# Designing a minibinder against PyrR

The target is PyrR, the bacterial bifunctional pyr operon transcriptional regulator/uracil phosphoribosyltransferase.

Target sequence: MTTHNVPAMLEDMAQQLKQRCAKQVPLMIGIHTGGVWVAEQLHKMLELPQPLGSLNISFYRDDFTQIGMHPQVNPSHIPYSVENQSIILVDDVLYTGRTIRAAINEIFDYGRPAAIHLAVLVDRGGRELPIQADVVGKQMQPGPGEQIKLSGPAPLELSTV

Starting binder: IKVEYVDYSVEEVRKLLEKVEKYGKDLGLKKSALDGNLLIKLYKDGSNEIIRIKDFDSSDLNQ

Structure prediction before any mutation:
């Protein structure tokens, strides 16, 4: 088991986001559940004036009835207009890109943002869609049999087992 | 990620895809995918562009 310095990773991510969003105060949207945990930390560090938004992407499975029986489903919540706004979209792990593709499409149903900055705590590779994060906490490729685990919300800990 | 929104007909989408195929590499395009209503472009410098096509699905090109 390997542990990582998540506070340092988040501080670096926050600095990069400050530079990318210097022209316009951004909105922030986290993807449930780990992405919301990461977004909560970044939102605080950036001192953003608007409340944190959230998206639930877990409903994009073929067998919807199995998903609908889990009490852990967290509804999407976007308490502001996204129109012409700069958005920081946050997830914990970027893998195939399919979750990000779904999240971006969900945002487009709310309105037409001016920009979307993708920030992920971990980029693990393995893309099926040509999506790249703008800000990455750490690049890692788990070896055979290794899993990436994020636990939280407090403390926010990243490990490989 | 740069975002764009277009209200294109199926034929206009076909023309867009032809331009991507013919000229994309010269403009720095590394990879692209049309997935449902999104054209996703990844450039060699690591930047993304995503085009949302109104009222469109990639299956519309099968006609």
């Amino acid at each position: 088991m390997t542990t990582h310095n998540v506070p340092a990773m988040l501080e670096d991510m926050a600095q990069q986001l400050k530079q990318r969003c210097a022209k316009q105060v951004p909105l922030m949207i986290g993807i449930h559940t780990g992405g919301v945990w990461v977004a909560e930390q970044l939102h605080k560090m950036l001192e953003l004036p608007q409340p944190l938004g959230s998206l639930n992407i877990s409903f994009y499975r073929d067998d919807f009835t199995q998903i609908g029986m889990h009490p852990q489903v967290n509804p999407s919540h976007i308490p502001y207009s996204v129109e012409n706004q700069s958005i920081i979209l946050v997830d914990d792990v970027l893998y195939t890109g399919r979750t990000i593709r779904a999240a971006i499409n969900e945002i487009f149903d709310y309105g037409r943002p001016a920009a979307i900055h993708l920030a992920v705590l971990v980029d693990r590779g393995g893309r099926e869609l040509p999506i790249q994060a703008d800000v990455v906490g750490k690049q890692m490729q788990p070896g055979p049999g290794e899993q990436i685990k994020l636990s939280g919300p407090a403390p926010l800990e990243l490990s490989t087992v | 990620i740069k975002v764009e929104y277009v209200d294109y007909s199926v034929e206009e989408v076909r023309k867009l895809l032809e331009k991507v195929e013919k000229y994309g590499k010269d403009l720095g395009l590394k990879k692209s995918a049309l997935d449902g209503n999104l054209l996703i472009k990844l450039y060699k410098d690591g930047s993304n562009e995503i085009i949302r096509i109104k009222d469109f699905d990639s299956s519309d090109l099968n006609q």

Every structure and binding effect described here is predicted by computation, not measured.

## The central strands

What does S32D do, given that binder Ser32, in strand 2, only grazes target Pro130?

Result: It scores far below the starting design, which remains the template, the design that each candidate edits and is judged against. No reliable bound pose emerges. So faint a contact hardly explains this, though a charge may be unwelcome here.

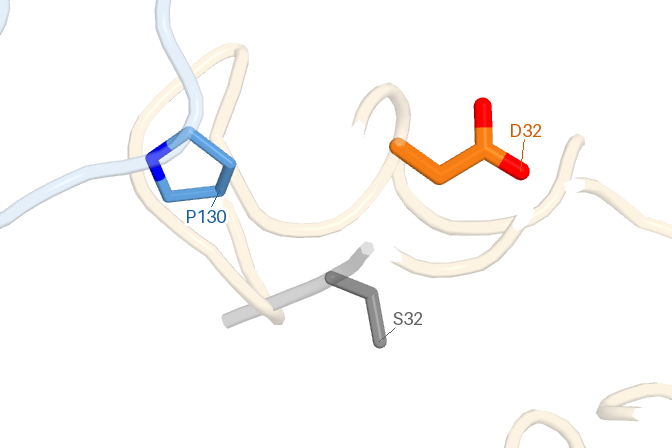
S32D overlaid on the template's pose near Pro130, with the old side chain gray, the new one orange and target residues blue. Only one of the repeated predictions is pictured each time, with dashes for its possible hydrogen bonds; some don't hold up in repeat predictions, and the text doesn't count them.

Can L38V shorten the strand 3 leucine that rests against target Arg101 and Phe108?

Result: The candidate is expected to be a much weaker binder, and its placement is uncertain. Valine probably lacks the reach to cover this target helix.

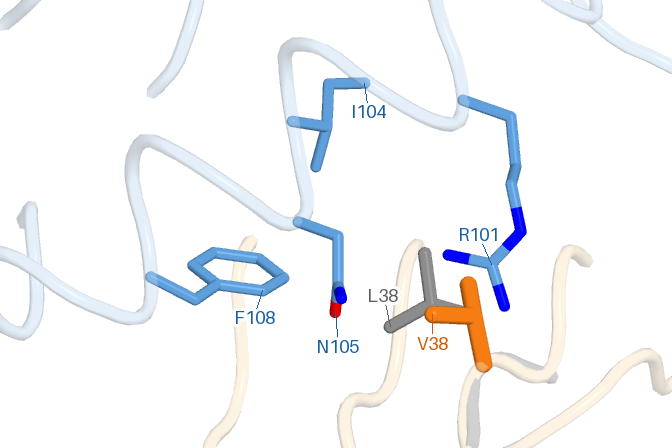
L38V overlaid on the template's pose, beside target Arg101, Ile104, Asn105 and Phe108.

What about Y5F + I40S? Binder Tyr5, in strand 1, lies against target Phe108 and Arg112 and hydrogen-bonds to the Pro113 backbone. Binder Ile40, in strand 3, touches target Pro130 and Ile131.

Result: The pair scores below the template. Phe5 contacts Phe108, Arg112 and Pro113 but cannot form the hydrogen bond, while Ser40 loses Ile131. Either loss could be responsible.

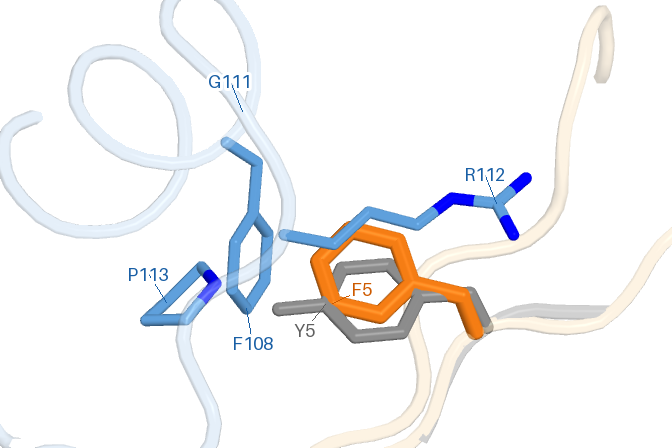
Y5F beside target Phe108, Gly111, Arg112 and Pro113.

## Strand 1 and its neighbors

Does I1M matter? Binder Ile1 pairs backbone to backbone with target Ile116, hydrogen-bonds through its backbone to Asp134 and leans on Leu118.

Result: This is expected to be a stronger binder and becomes the template. Met1 keeps those interactions and adds side-chain contact with target Ile104 and Ile116. Its longer, flexible chain probably fills this hydrophobic patch better.

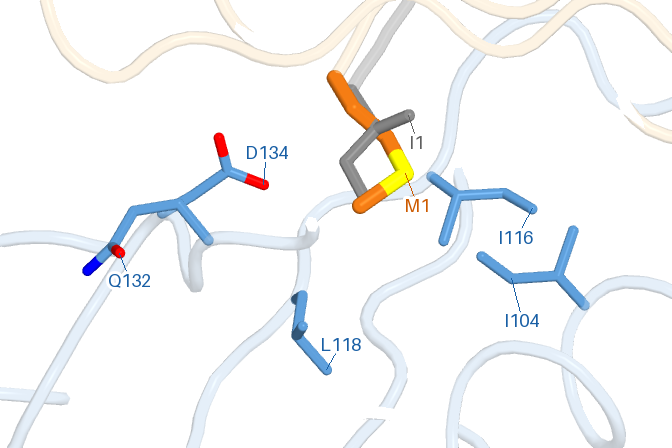
I1M among target Ile104, Ile116, Leu118, Gln132 and Asp134.

How does L38Y fare, when binder Leu38 in this template touches target Arg101?

Result: It scores far below the template. Tyr38 reaches Arg101, Asn105 and Phe108 and hydrogen-bonds to Asn105, but binder Asn37 loses its hydrogen bond to Arg101. The rigid ring may gain its contacts at the expense of the neighboring polar ones.

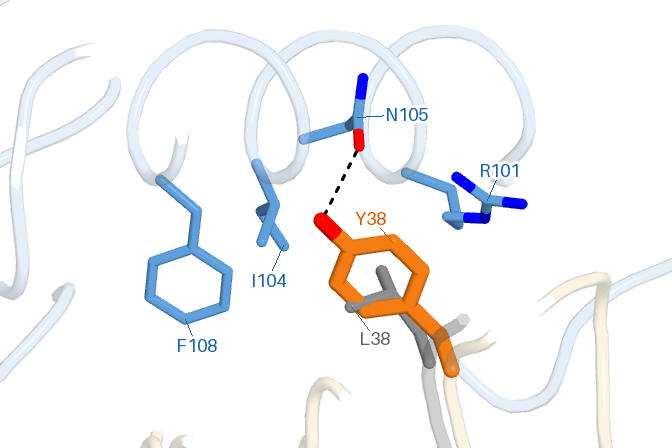
L38Y against target Arg101, Ile104, Asn105 and Phe108.

What happens with Y5F + K31R + A33V? Binder Tyr5 now rests on target Arg112, while Lys31 and Ala33, in strand 2, both touch target Pro130.

Result: The candidate scores above the template, and all three edits carry forward. Phe5 contacts Phe108, Arg112 and Pro113. Arg31 and Val33 stay on Pro130, and Arg31 adds a hydrogen bond to the target's Glu128 backbone. No edit can be credited alone, but the result hints that Ser40 was the liability in Y5F + I40S.

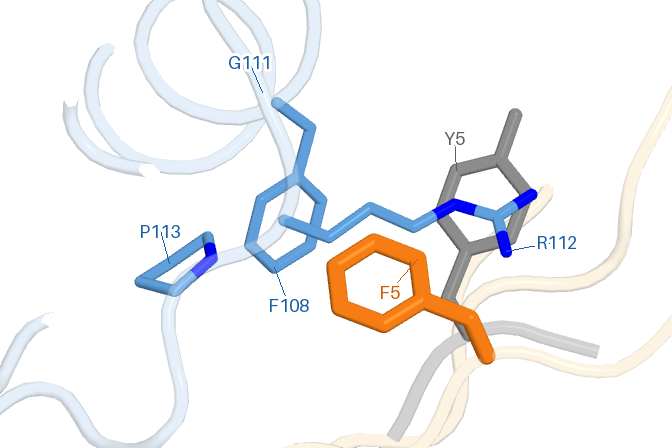
Y5F with target Phe108, Gly111, Arg112 and Pro113.

And F5E + L38M? Binder Phe5 covers target Phe108, Arg112 and Pro113, while Leu38 meets target Arg101 and Phe108.

Result: A stronger binder is expected, and this becomes the template. Glu5 keeps Phe108 and Arg112, and Met38 lies along Arg101, Ile104 and Asn105. Elsewhere, binder Val3 gains target Pro113, Ile40 gains Leu129, and Asn37 gains a hydrogen bond to Asn105. Methionine may mold itself to the helix, and glutamate may suit the positive charge of Arg112, although no salt bridge appears.

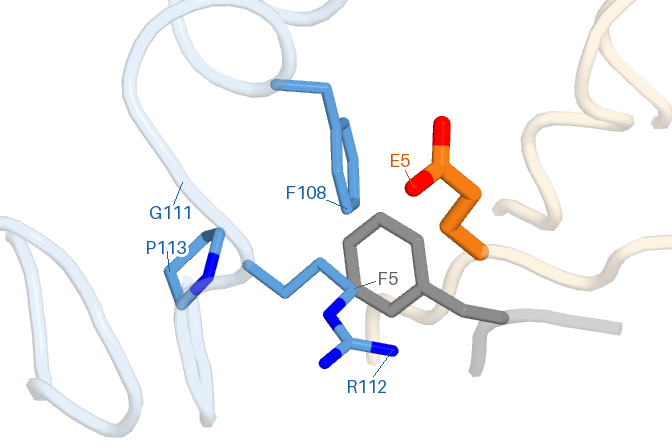
F5E beside target Phe108, Gly111, Arg112 and Pro113.

## The Arg101 helix and the Leu118 patch

Is D35M tolerated? Binder Asp35, in strand 2, touches target Arg101 and Leu129, and holds Arg101 by a salt bridge and a backbone hydrogen bond.

Result: The candidate scores far below the template, with no dependable pose. Methionine cannot form the salt bridge, which suggests that this short acidic side chain anchors the interface.

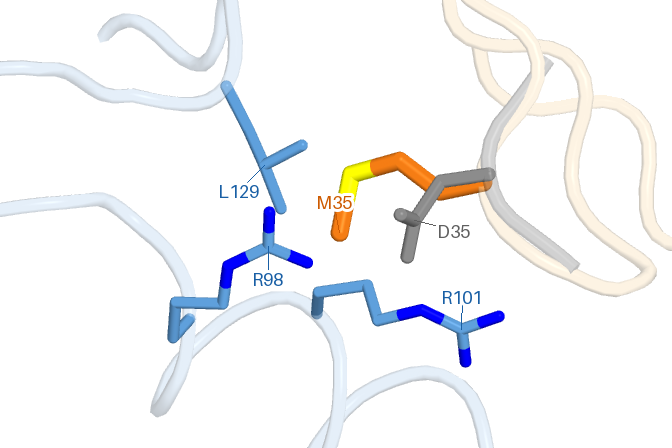
D35M overlaid on the template's pose, near target Arg98, Arg101 and Leu129.

What if M1I + V33A + M38L restores three starting residues? Binder Met1 contacts target Ile116 and Leu118, Val33 contacts Pro130, and Met38 contacts Arg101, Ile104 and Asn105.

Result: This is expected to be a weaker binder. Ala33 still touches Pro130, but Ile1 loses side-chain contact with Ile116, and Leu38 retains only Arg101. The shorter side chains probably cover less of the target, though their separate effects are unknown.

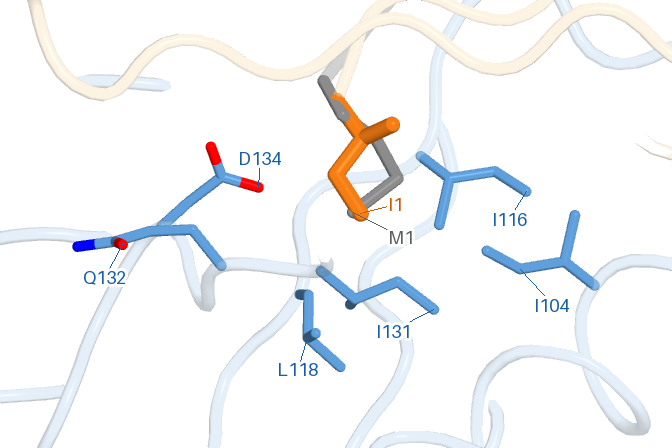
M1I among target Ile104, Ile116, Leu118, Ile131, Gln132 and Asp134.

Where does M1Q + R31M land? Binder Met1 sits on target Ile116 and Leu118, and Arg31 now touches only target Pro130.

Result: It scores far below the template and cannot be placed with confidence. Glutamine is about as long as methionine, but its polar amide may suit the hydrophobic patch poorly. Losing the charge at position 31 could also contribute.

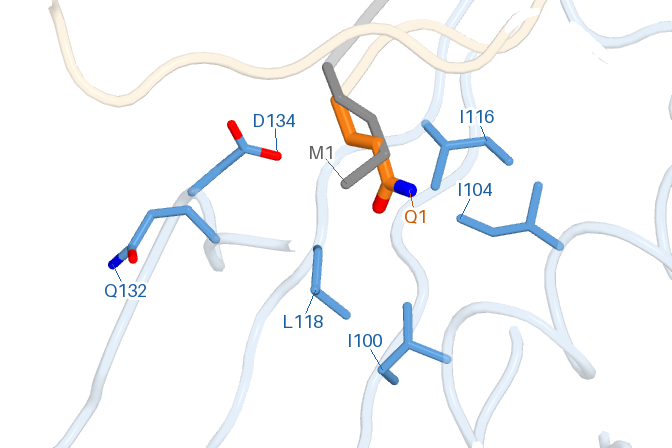
M1Q overlaid on the template's pose, among target Ile100, Ile104, Ile116, Leu118, Gln132 and Asp134.

What follows from E4A + M38K + R52Q? Binder Glu4 brushes target Phe108, and Met38 lies on the Arg101 helix. Binder Arg52, in strand 4, hydrogen-bonds to target Asn105, rests on Phe108 and forms a salt bridge with Asp109.

Result: A much weaker binder is expected, and no clear pose is found. Lys38 would bring positive charge close to Arg101, and Gln52 cannot keep the salt bridge. Both are plausible causes, and Ala4 is not ruled out.

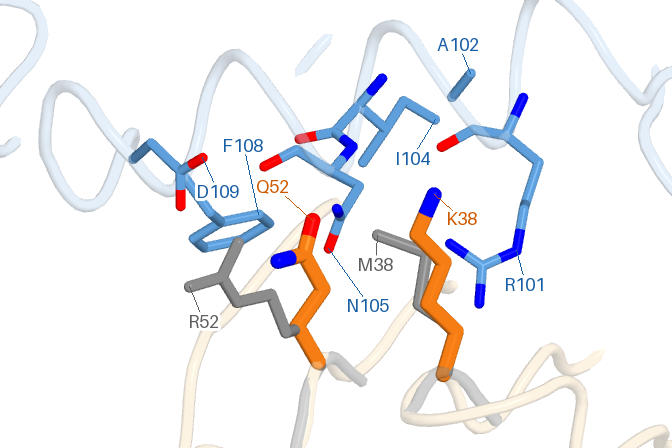
R52Q and M38K overlaid on the template's pose, along target Arg101, Ile104, Asn105, Phe108 and Asp109.

How about M1W + D35Q + N37T? Binder Met1 occupies the target's Leu118 patch, Asp35 pairs with target Arg101, and the loop residue Asn37 hydrogen-bonds to Arg101 and Asn105.

Result: The candidate scores far below the template, leaving its bound position unresolved. Tryptophan may be too bulky, glutamine lacks the charge, and threonine may not reach both partners. These effects cannot be separated.

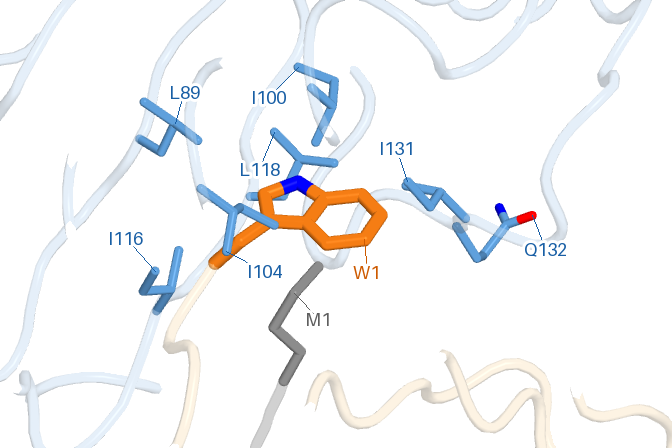
M1W overlaid on the template's pose, with target Ile104, Ile116, Leu118 and Ile131 among its neighbors.

What does D35E + R52P do at the salt bridges, where binder Asp35 meets target Arg101 and binder Arg52 meets target Asp109?

Result: It is expected to be a far weaker binder, without a trustworthy pose. Proline removes the charge and hydrogen-bond donors of Arg52 and may distort strand 4. Glu35 keeps its charge but is longer, and whether it would work alone is unknown.

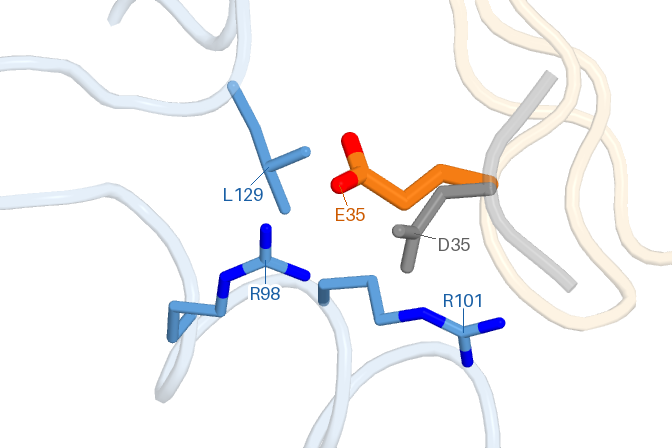
D35E overlaid on the template's pose, near target Arg98, Arg101 and Leu129.

What comes of V10P + M38F? Binder Val10, in helix 1, has no lasting target contact, while Met38 lies on target Arg101, Ile104 and Asn105.

Result: The pair scores below the template. Phe38 touches the same residues and Pro10 still makes no steady contact, but binder Asn37 loses its hydrogen bond to Asn105. As with tyrosine, a ring at position 38 may disturb its neighbor, though proline could also strain the binder's helix.

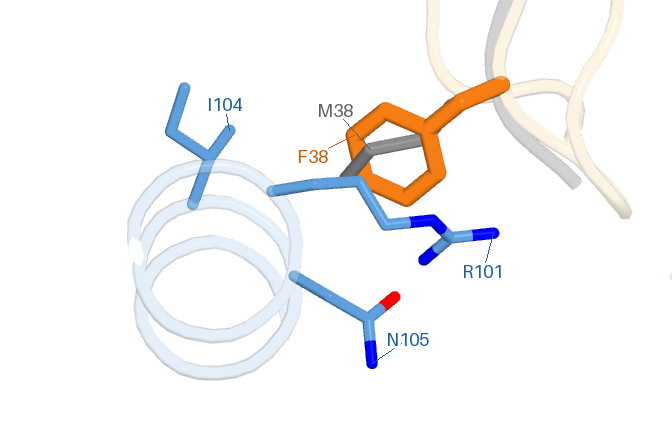
M38F against target Arg101, Ile104 and Asn105.

What is the effect of N37A + L42A? Binder Asn37 bridges target Arg101 and Asn105, and Leu42, in strand 3, presses on target Pro130.

Result: This candidate falls far below the template in score, and its pose is unreliable. Alanine offers neither the amide's hydrogen bonds nor leucine's hydrophobic reach, so either edit may be responsible.

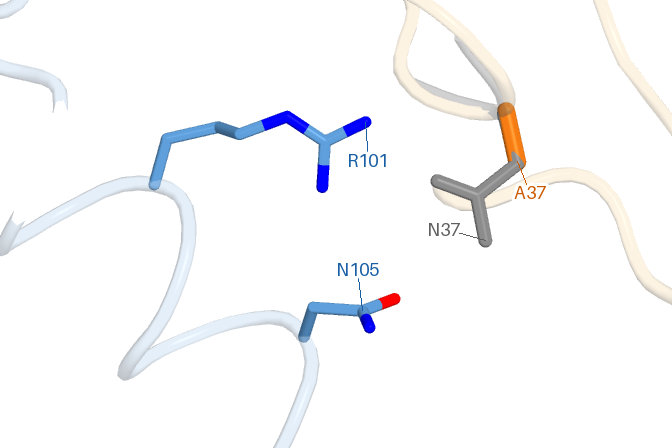
N37A overlaid on the template's pose, beside target Arg101 and Asn105.

## The edge near Phe108

What does E5F do on its own, given that binder Glu5 contacts target Phe108 and Arg112?

Result: It is expected to be a weaker binder. Phe5 touches the same residues, while binder Met1 gains target Ile104 and Met38 gains Phe108. However, binder Val3 loses target Ala115, Ile40 loses Leu129, and Arg52 loses its hydrogen bond to the Asn105 backbone. This isolates a preference for glutamate in this template, perhaps through charge or a subtle shift in seating.

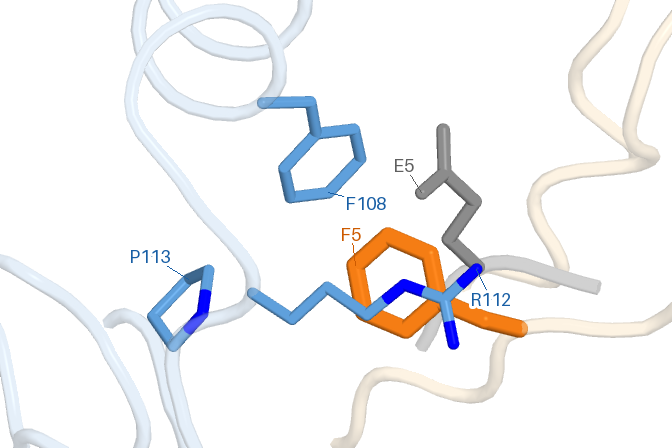
E5F beside target Phe108, Arg112 and Pro113.

Does E4Y make a difference, when binder Glu4 only skims target Phe108?

Result: It scores about level with the template, which stays. Tyr4 also only skims Phe108, and binder Val3 loses target Pro113. This side chain probably contributes little to the interface.

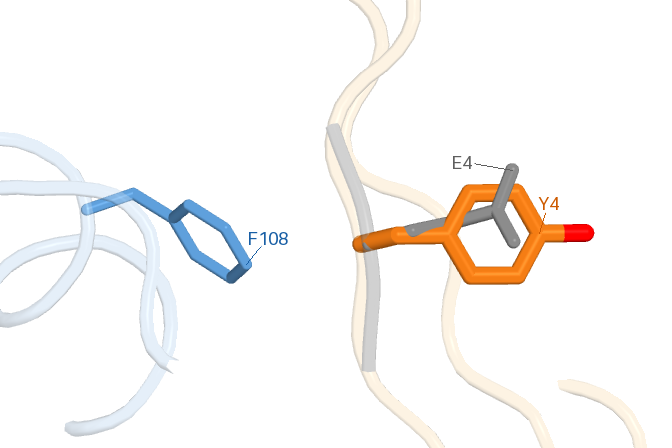
E4Y near target Phe108.

## What PyrR wants from a binder

The best design carries I1M + Y5E + K31R + A33V + L38M. It has a confidently modelled interface and is expected to be a much stronger binder than the starting design.

Its sequence: MKVEEVDYSVEEVRKLLEKVEKYGKDLGLKRSVLDGNMLIKLYKDGSNEIIRIKDFDSSDLNQ

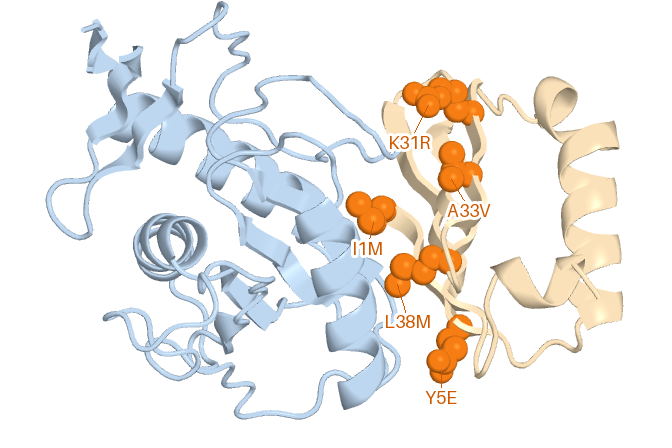
The final complex, with the target pale blue, the binder pale orange and side chains that differ from the start as orange spheres.

The predictions favor a binder strand paired with target Ile116, with flexible, hydrophobic Met1 on Ile116 and Leu118, Val3 on Phe108 and Ile116, and glutamate over phenylalanine at position 5, beside Arg112.

Along the target helix, they favor binder Asp35 for Arg101, Asn37 for Arg101 and Asn105, and Arg52 for Asn105 and Asp109, although Asn37 and Arg52 are only edited in combination. Position 38 appears to need a long, pliable, nonpolar side chain such as methionine. Around target Pro130, the favored design places hydrophobic Val33, Ile40 and Leu42 alongside Arg31, while Asn48 hydrogen-bonds to the target backbone.

The predictions argue against aspartate at binder position 32, valine or tyrosine at 38, and methionine at 35. With less certainty, since these edits come in groups, they also disfavor glutamine or tryptophan at 1, lysine or phenylalanine at 38, shrinking 40 or 42, and giving up the polar contacts of 37 or 52.